A nanobody against SpoVG from Heliobacterium

The surface this nanobody covered on the septation regulator SpoVG ran along a helical stretch near the C-terminus and across to a neighbouring strand and loop. It was a mixed surface, with acidic and basic side chains set among aliphatic ones.

The target sequence was: MMVTNVKLKKFDAERKVKAVVSVTLDNAFVVHDIKVVESPKGLIVTMPSRKIRSGGYRDIAHPISQEAREMISKAVLDTFERAQIEGASTL

The starting nanobody was: EVQLAESGGGLVEPGGSLRLSCAASGRTFSDLSMGWGRQAPGKQRELVATILTSGEELYVDSVKGRFTISRDNAKNTVYLQMNSLKPEDTAVYYCNARYIDSGGRRISSWGQGTQVTVSS

The two are predicted to dock like this:
Amino acid sequence: MMVTNVKLKKFDAERKVKAVVSVTLDNAFVVHDIKVVESPKGLIVTMPSRKIRSGGYRDIAHPISQEAREMISKAVLDTFERAQIEGASTL
Amino acid sequence: EVQLAESGGGLVEPGGSLRLSCAASGRTFSDLSMGWGRQAPGKQRELVATILTSGEELYVDSVKGRFTISRDNAKNTVYLQMNSLKPEDTAVYYCNARYIDSGGRRISSWGQGTQVTVSS
């Protein structure tokens, strides 16, 4: 299973939610609302989720293997880095 | 843990050239996205060039056409060739290495920096 496209939907380097992306798998399946989020330990990639009755969140879709998790995270963060560099034209 | 050692900074006249080098150790080099950042006085440090594990090179607009990033995986080394240097390029230049850990986090390491000064 391979990431075959990442589409940047929103980009805001100044907010905690830095980006919102869509990821296409095997040219056949798309997952929307994947986010790049700032955390104390660095940037993390979060899956789309919904609020649940107990006050927490449940992922609508998520990777179930470490290989899939790393592949998705790498592809998303590479896309974020491209957008970040393309936006950083001022010195 | 990634250890980074920069070299190649110095004083150069406008229009001149410098080549920065950074040796990396502590992790498999081919798994690292490598980059160069710079910090001018009174400014935040920023990435100015990066080379991804795929070999894709990315640059900020202010250095496109003047700076070239490259990597030599056999020597565990990333380079920044800086041509047509301007006084505005004066900064401490930091080597940067990034990888994704098993938890999906981007881990970033920075070197100690090497001074580049462009003045007549």

Residues are numbered sequentially along each chain, without an antibody numbering scheme. All structures and outcomes here were computed, so better and worse refer to predictions, never to measured binding.

In the starting model, the nanobody's CDR2 lay along the helix. Its Thr50 touched target Ile85, Leu52 rested on Asp78, Thr53 hydrogen-bonded to Lys74, Glu56 paired with Arg82, and Leu58 lay against Arg82 and Ile85. Framework Asp61 reached target Ser89. From CDR3, Arg98 and Arg106 formed salt bridges with target Glu81, Ile100 sat on Lys74 and Leu77, and Ser102 made a backbone hydrogen bond to Gln66. Binder Arg105 lay against Lys41 and Ile44, while Arg106 also touched Leu43 and bonded to it backbone to backbone.

The first design changed Leu58 to Ala in CDR2, and it ranked worse than the start. Leucine had covered target Ile85 and part of Arg82, and with alanine the complex could not be modelled with confidence. A methyl group was probably too small to cover that patch.

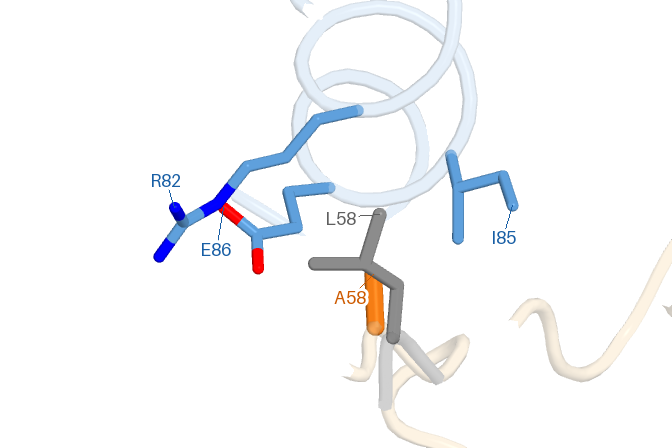
Leu58 to Ala near target Arg82, Ile85 and Glu86, with the old side chain in gray, the new one in orange and target residues in blue. Only one of the repeated predictions is pictured each time, with dashes for its possible hydrogen bonds; the description keeps to bonds found in a majority of the models.

The second design combined Leu52 to Tyr, Asp101 to Pro and Gly103 to Ser, and it underperformed the start in silico. Leu52 had rested on target Asp78, while Asp101 and Gly103 in CDR3 had only grazed the area around Gln66. No reliable binding arrangement emerged. Proline and the loss of glycine both restrict a loop's backbone, and tyrosine needs more room than leucine, so any of them could have been responsible.

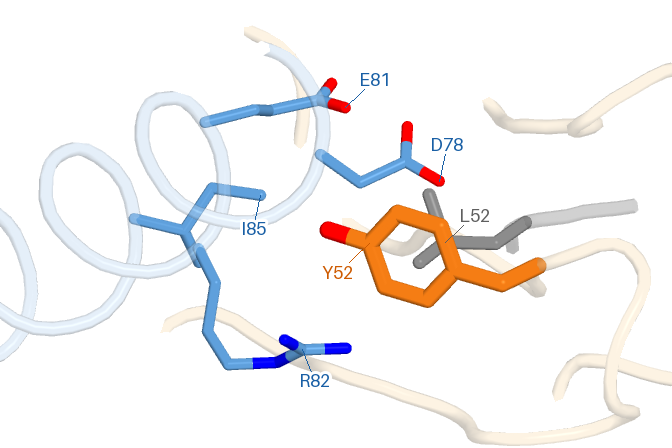
Leu52 to Tyr, with target Asp78, Glu81, Arg82 and Ile85.

Mutating Ser102 to Asn in CDR3 left predicted affinity about the same. The backbone hydrogen bond to target Gln66 gave way to a glancing contact, which suggested that it had contributed little. The starting sequence remained the best design so far.

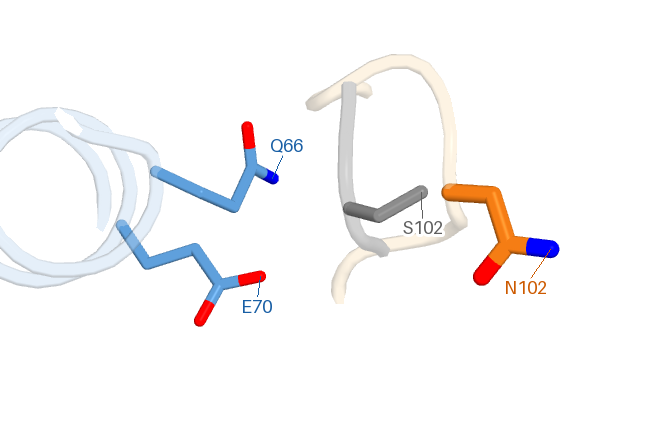
Ser102 to Asn, with target Gln66 and Glu70.

With Arg98 to Lys in CDR3, predicted affinity was much higher. Both residues lay against target Glu81 and formed a salt bridge with it, so the contacts did not explain the gain. Lysine's compact amino group may have fitted more easily than the broad guanidinium of arginine. This became the best design so far, and Lys98 was carried forward.

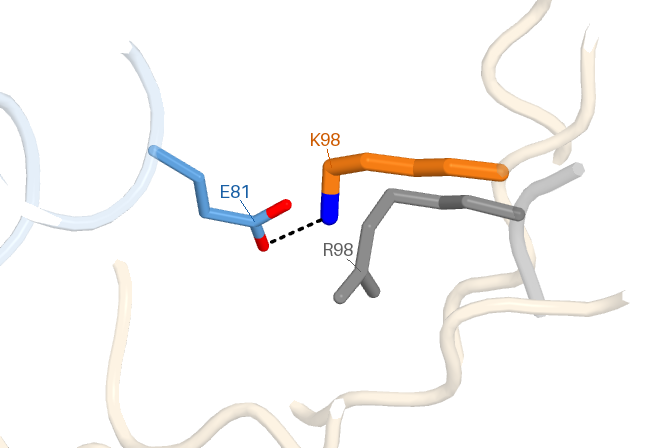
Arg98 to Lys beside target Glu81.

On that background, Leu58 to Tyr ranked far worse. Leucine's contacts with target Arg82 and Ile85 were replaced by no dependable model of the complex. Since both a smaller and a larger residue had now fared poorly, the site seemed to suit a medium-sized aliphatic side chain.

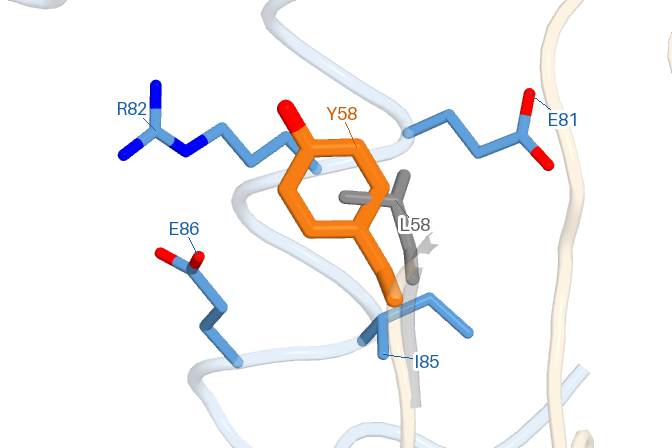
Leu58 to Tyr, with target Glu81, Arg82, Ile85 and Glu86.

Tyr59 to Phe, Ile100 to Arg and Arg106 to Gly came together, and predicted affinity was lower. Position 59 in CDR2 stayed marginal, near target Ile85. Arg100 kept isoleucine's contact with Leu77, spread onto Ser73 and Lys74, and formed a salt bridge with Glu70. Gly106 preserved the backbone bond to target Leu43 but lost arginine's packing against Leu43 and Leu77 and its salt bridge with Glu81. Those losses, or glycine's flexibility, may have outweighed the new contacts, though the mutations were not separated.

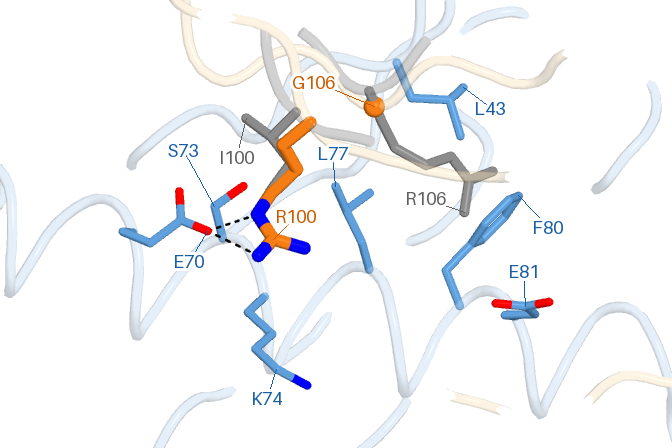
Arg106 to Gly and Ile100 to Arg, with target Leu43, Glu70, Ser73, Lys74, Leu77 and Glu81.

The next design carried Glu56 to Arg, Arg106 to Tyr and Ile107 to Leu, and it underperformed badly in silico. Glu56 had paired with target Arg82, Arg106 had spanned Leu43, Leu77 and Glu81, and Ile107 had brushed Lys41 and Gly42. The variant's placement was too uncertain to read new contacts from. Putting a positive charge opposite Arg82 was a plausible cause, as was exchanging the flexible Arg106 for a rigid ring.

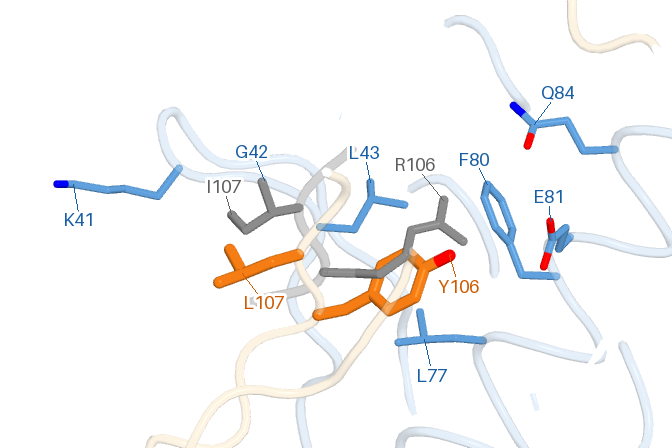
Arg106 to Tyr and Ile107 to Leu, with target Lys41, Gly42, Leu43, Leu77 and Glu81.

Leu52 to Phe, Ile100 to Val and Ile107 to Phe together ranked far worse than the best design so far. Phe52 extended leucine's contact with target Asp78 to Glu81 and Arg82, Val100 stayed on Leu77, and Phe107 lost the faint contact with Lys41 and Gly42. Elsewhere, binder Thr53 settled against Lys74, and Ser102 touched Gln66 and made a backbone hydrogen bond to Glu70. The contacts gave no clear reason for the drop, and a broader interface was evidently no guarantee of a better prediction.

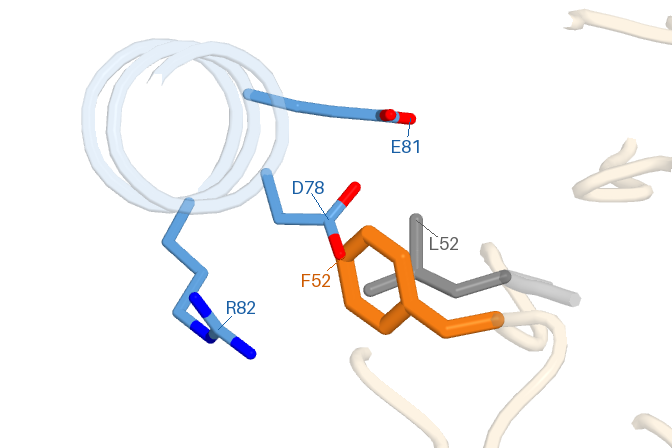
Leu52 to Phe, with target Asp78, Glu81 and Arg82.

Arg105 to Tyr, in CDR3, outperformed the best design so far by a wide margin in silico. Tyrosine lay against target Lys41 and Ile44, just as arginine had. The likely difference was chemical, since a neutral ring can cover isoleucine and the hydrocarbon part of lysine without bringing a second positive charge close by. Binder Asp101 also gained a salt bridge with Lys41, and Ile100 gained contact with Lys74. Tyr105 was kept alongside Lys98.

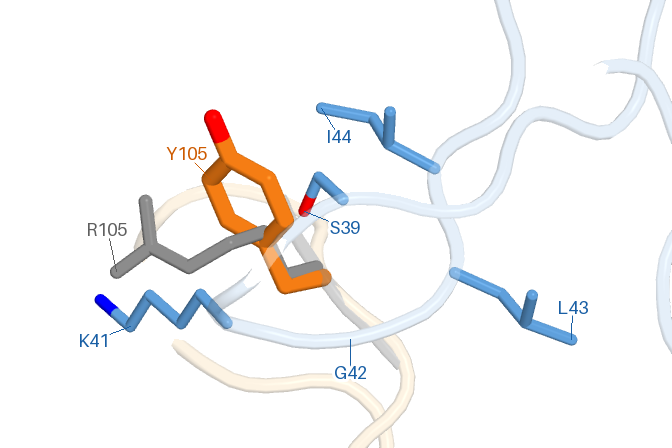
Arg105 to Tyr, with target Ser39, Lys41, Gly42, Leu43 and Ile44.

Predicted affinity was higher when Tyr99 to Trp, Ile100 to Leu and Arg106 to Gln were added. Neither residue at 99 made a lasting contact with the target. Leu100 only skimmed Ser73, Lys74 and Leu77, where isoleucine had packed, and came near Glu70. Gln106 retained the backbone bond to Leu43 and the contact with Leu77, but gave up the packing on Leu43 and the salt bridge with Glu81. Binder Lys98 stopped packing against Glu81, though it kept its salt bridge. These thinner contacts did not account for the improvement, and no single mutation could be credited. All three were carried into the new best design so far.

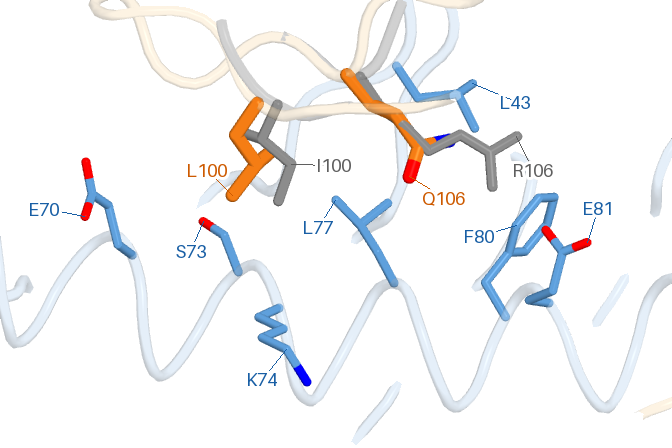
Arg106 to Gln and Ile100 to Leu, with target Leu43, Glu70, Ser73, Lys74, Leu77 and Glu81.

A design with Trp99 to Tyr, Tyr105 to Arg and Gln106 to Arg ranked far worse. Position 99 still had no stable contact, Arg105 again lay against target Lys41 and Ile44, and Arg106 recovered its packing on Leu43 and its salt bridge with Glu81. Regaining that bridge did not rescue the design. The loss of the ring at 105 fitted the earlier single mutation there, although the other reversions may have contributed.

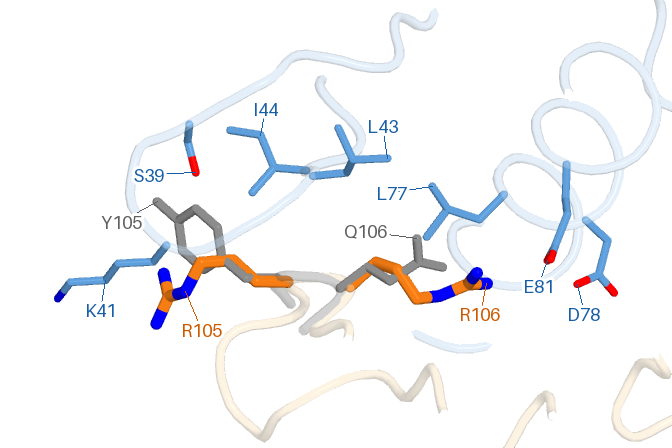
Tyr105 to Arg and Gln106 to Arg, with target Lys41, Leu43, Ile44, Leu77 and Glu81.

In CDR2, Leu52 to Lys, Glu56 to Asp and Leu58 to Tyr gave much lower predicted affinity. The original residues had touched target Asp78, paired with Arg82, and covered Glu81, Arg82 and Ile85, respectively. The variant had no trustworthy docked arrangement. Tyr58 had already done badly alone and may have been enough, so little could be concluded about Lys52 or the shorter acid at 56.

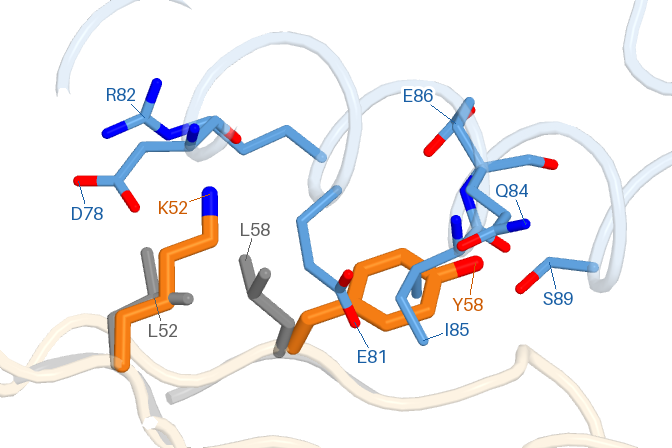
Leu58 to Tyr and Leu52 to Lys laid onto the earlier design's pose, with target Asp78, Glu81, Arg82 and Ile85.

Tyr59 to Lys ranked about level with the best design so far and was not kept. Both side chains only brushed target Ile85 and Ser89, which probably explained why swapping a ring for a charge mattered so little.

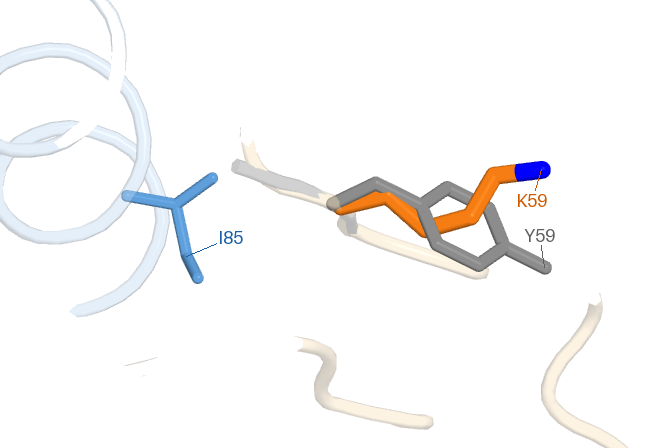
Tyr59 to Lys near target Ile85.

Changing Thr50 to Val in CDR2 made no appreciable difference to predicted affinity. Threonine by now touched target Glu81 and hydrogen-bonded to it, and the similarly shaped valine kept the contact without the bond. The hydroxyl therefore seemed dispensable, though Thr50 stayed.

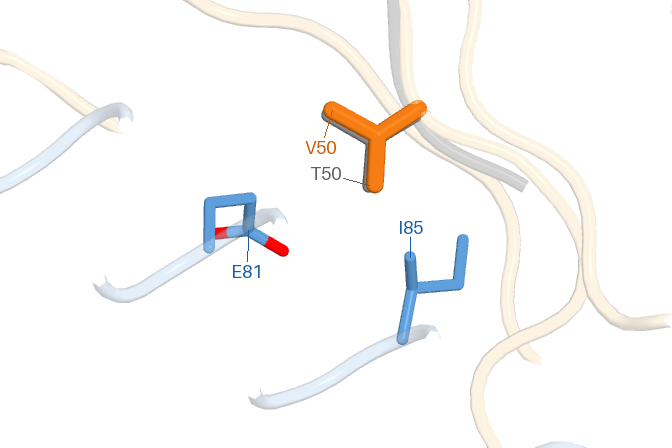
Thr50 to Val, with target Glu81 and Ile85.

The combination of Tyr59 to Arg, Tyr105 to Asp and Gln106 to Asn underperformed heavily in silico. Tyr59 had been peripheral, but Tyr105 had covered target Lys41 and Ile44, and Gln106 had engaged Leu43 and Leu77. No convincing complex was predicted. Aspartate might have complemented the charge of Lys41, but it offered little to Ile44, and asparagine may have fallen short of Leu77. Their shares in the loss could not be told apart.

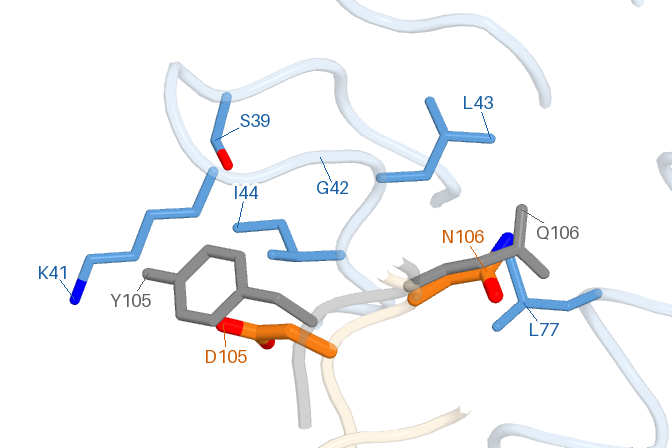
Gln106 to Asn and Tyr105 to Asp, with target Lys41, Leu43, Ile44 and Leu77.

Tyr59 to Met performed much like the best design so far in silico and was not adopted. Methionine made the same slight contact with target Ile85 and Ser89, again suggesting a tolerant position at the rim.

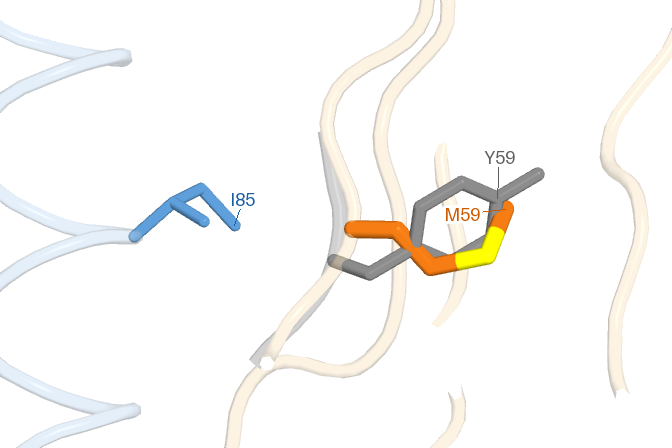
Tyr59 to Met near target Ile85.

Lys98 to Tyr lowered predicted affinity. The ring lay against target Glu81 but could not replace the salt bridge. Binder Leu100 gained packing on Lys74 and Leu77, and Ser102 a backbone hydrogen bond to Gln66, without making up the difference. A positive charge appeared useful here, although the arginine comparison showed that charge was not the whole explanation.

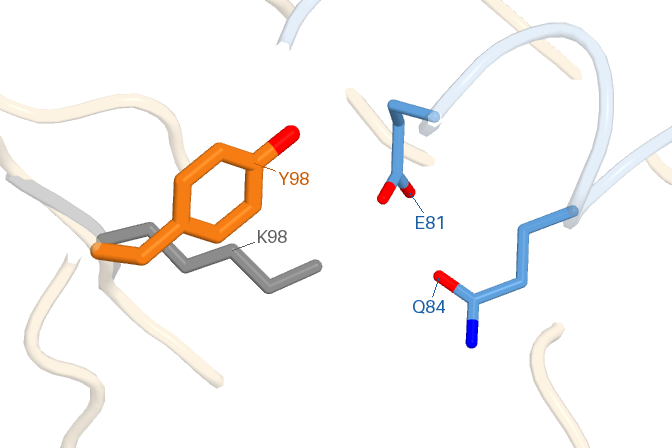
Lys98 to Tyr, with target Glu81 and Gln84.

Gln106 to Thr ranked far worse. Threonine kept the backbone bond to target Leu43 and packed against that residue, but lost Leu77. Elsewhere, binder Leu100 gained contact with Ser73 and framework Val60 came away from Ile85. A short, branched side chain probably could not reach from the strand across to the helix as glutamine and arginine could.

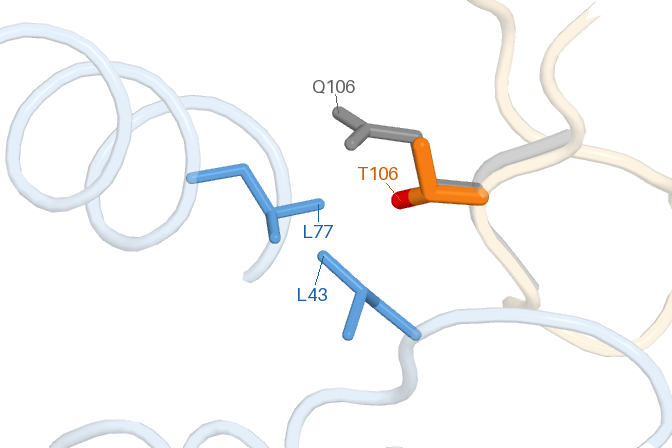
Gln106 to Thr, with target Leu43 and Leu77.

With Tyr105 to Phe, predicted affinity was essentially unchanged, and tyrosine was retained. Phenylalanine covered target Lys41 and Ile44 in the same way, implying that the ring mattered and the hydroxyl added little.

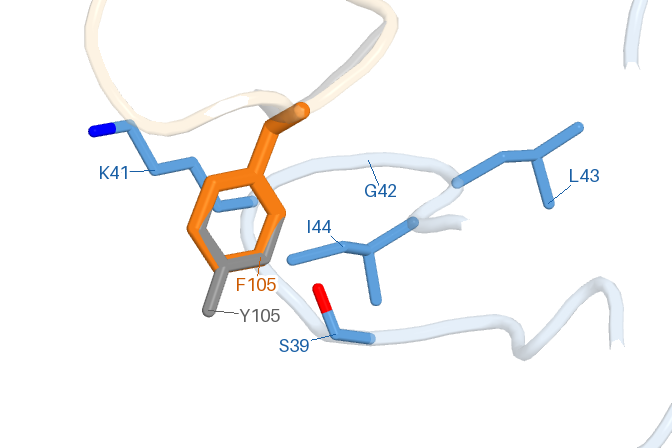
Tyr105 to Phe, with target Ser39, Lys41, Gly42, Leu43 and Ile44.

The best design overall was the tenth, which carried Arg98 to Lys, Tyr99 to Trp, Ile100 to Leu, Arg105 to Tyr and Arg106 to Gln, all in CDR3. It ranked far better than the start, and its interface was predicted with confidence. The unchanged CDR2 lay along the helix, supported by framework Leu47 on target Gln84 and Ile85, Val60 on Ile85 and Asp61 on Ser89, while CDR3 Ile107 touched Lys41.

Its sequence was: EVQLAESGGGLVEPGGSLRLSCAASGRTFSDLSMGWGRQAPGKQRELVATILTSGEELYVDSVKGRFTISRDNAKNTVYLQMNSLKPEDTAVYYCNAKWLDSGGYQISSWGQGTQVTVSS

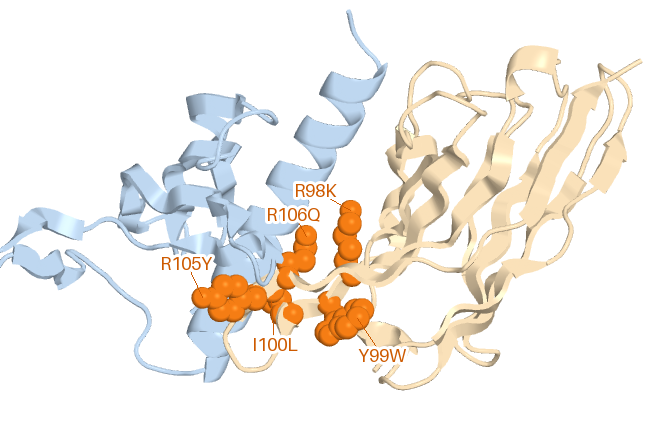
The final complex, with the target in pale blue, the binder in pale orange and the side chains that differ from the start as orange spheres.

Taken together, the predictions favored a binder with lysine at 98 to pair with target Glu81, an aromatic ring at 105 over Lys41 and Ile44, and leucine at 58 over Arg82 and Ile85. At 106 they favored a long, flexible side chain such as glutamine, reaching Leu77 while its backbone bonded to Leu43. Binder Leu52 on Asp78 and Glu56 opposite Arg82 seemed worth keeping, though they were changed only in combinations. Positions 50, 59 and 102 tolerated the single substitutions tried. The predictions argued against alanine or tyrosine at 58, arginine or tyrosine at 98, arginine at 105 and threonine at 106, and against judging a design by its added contacts alone.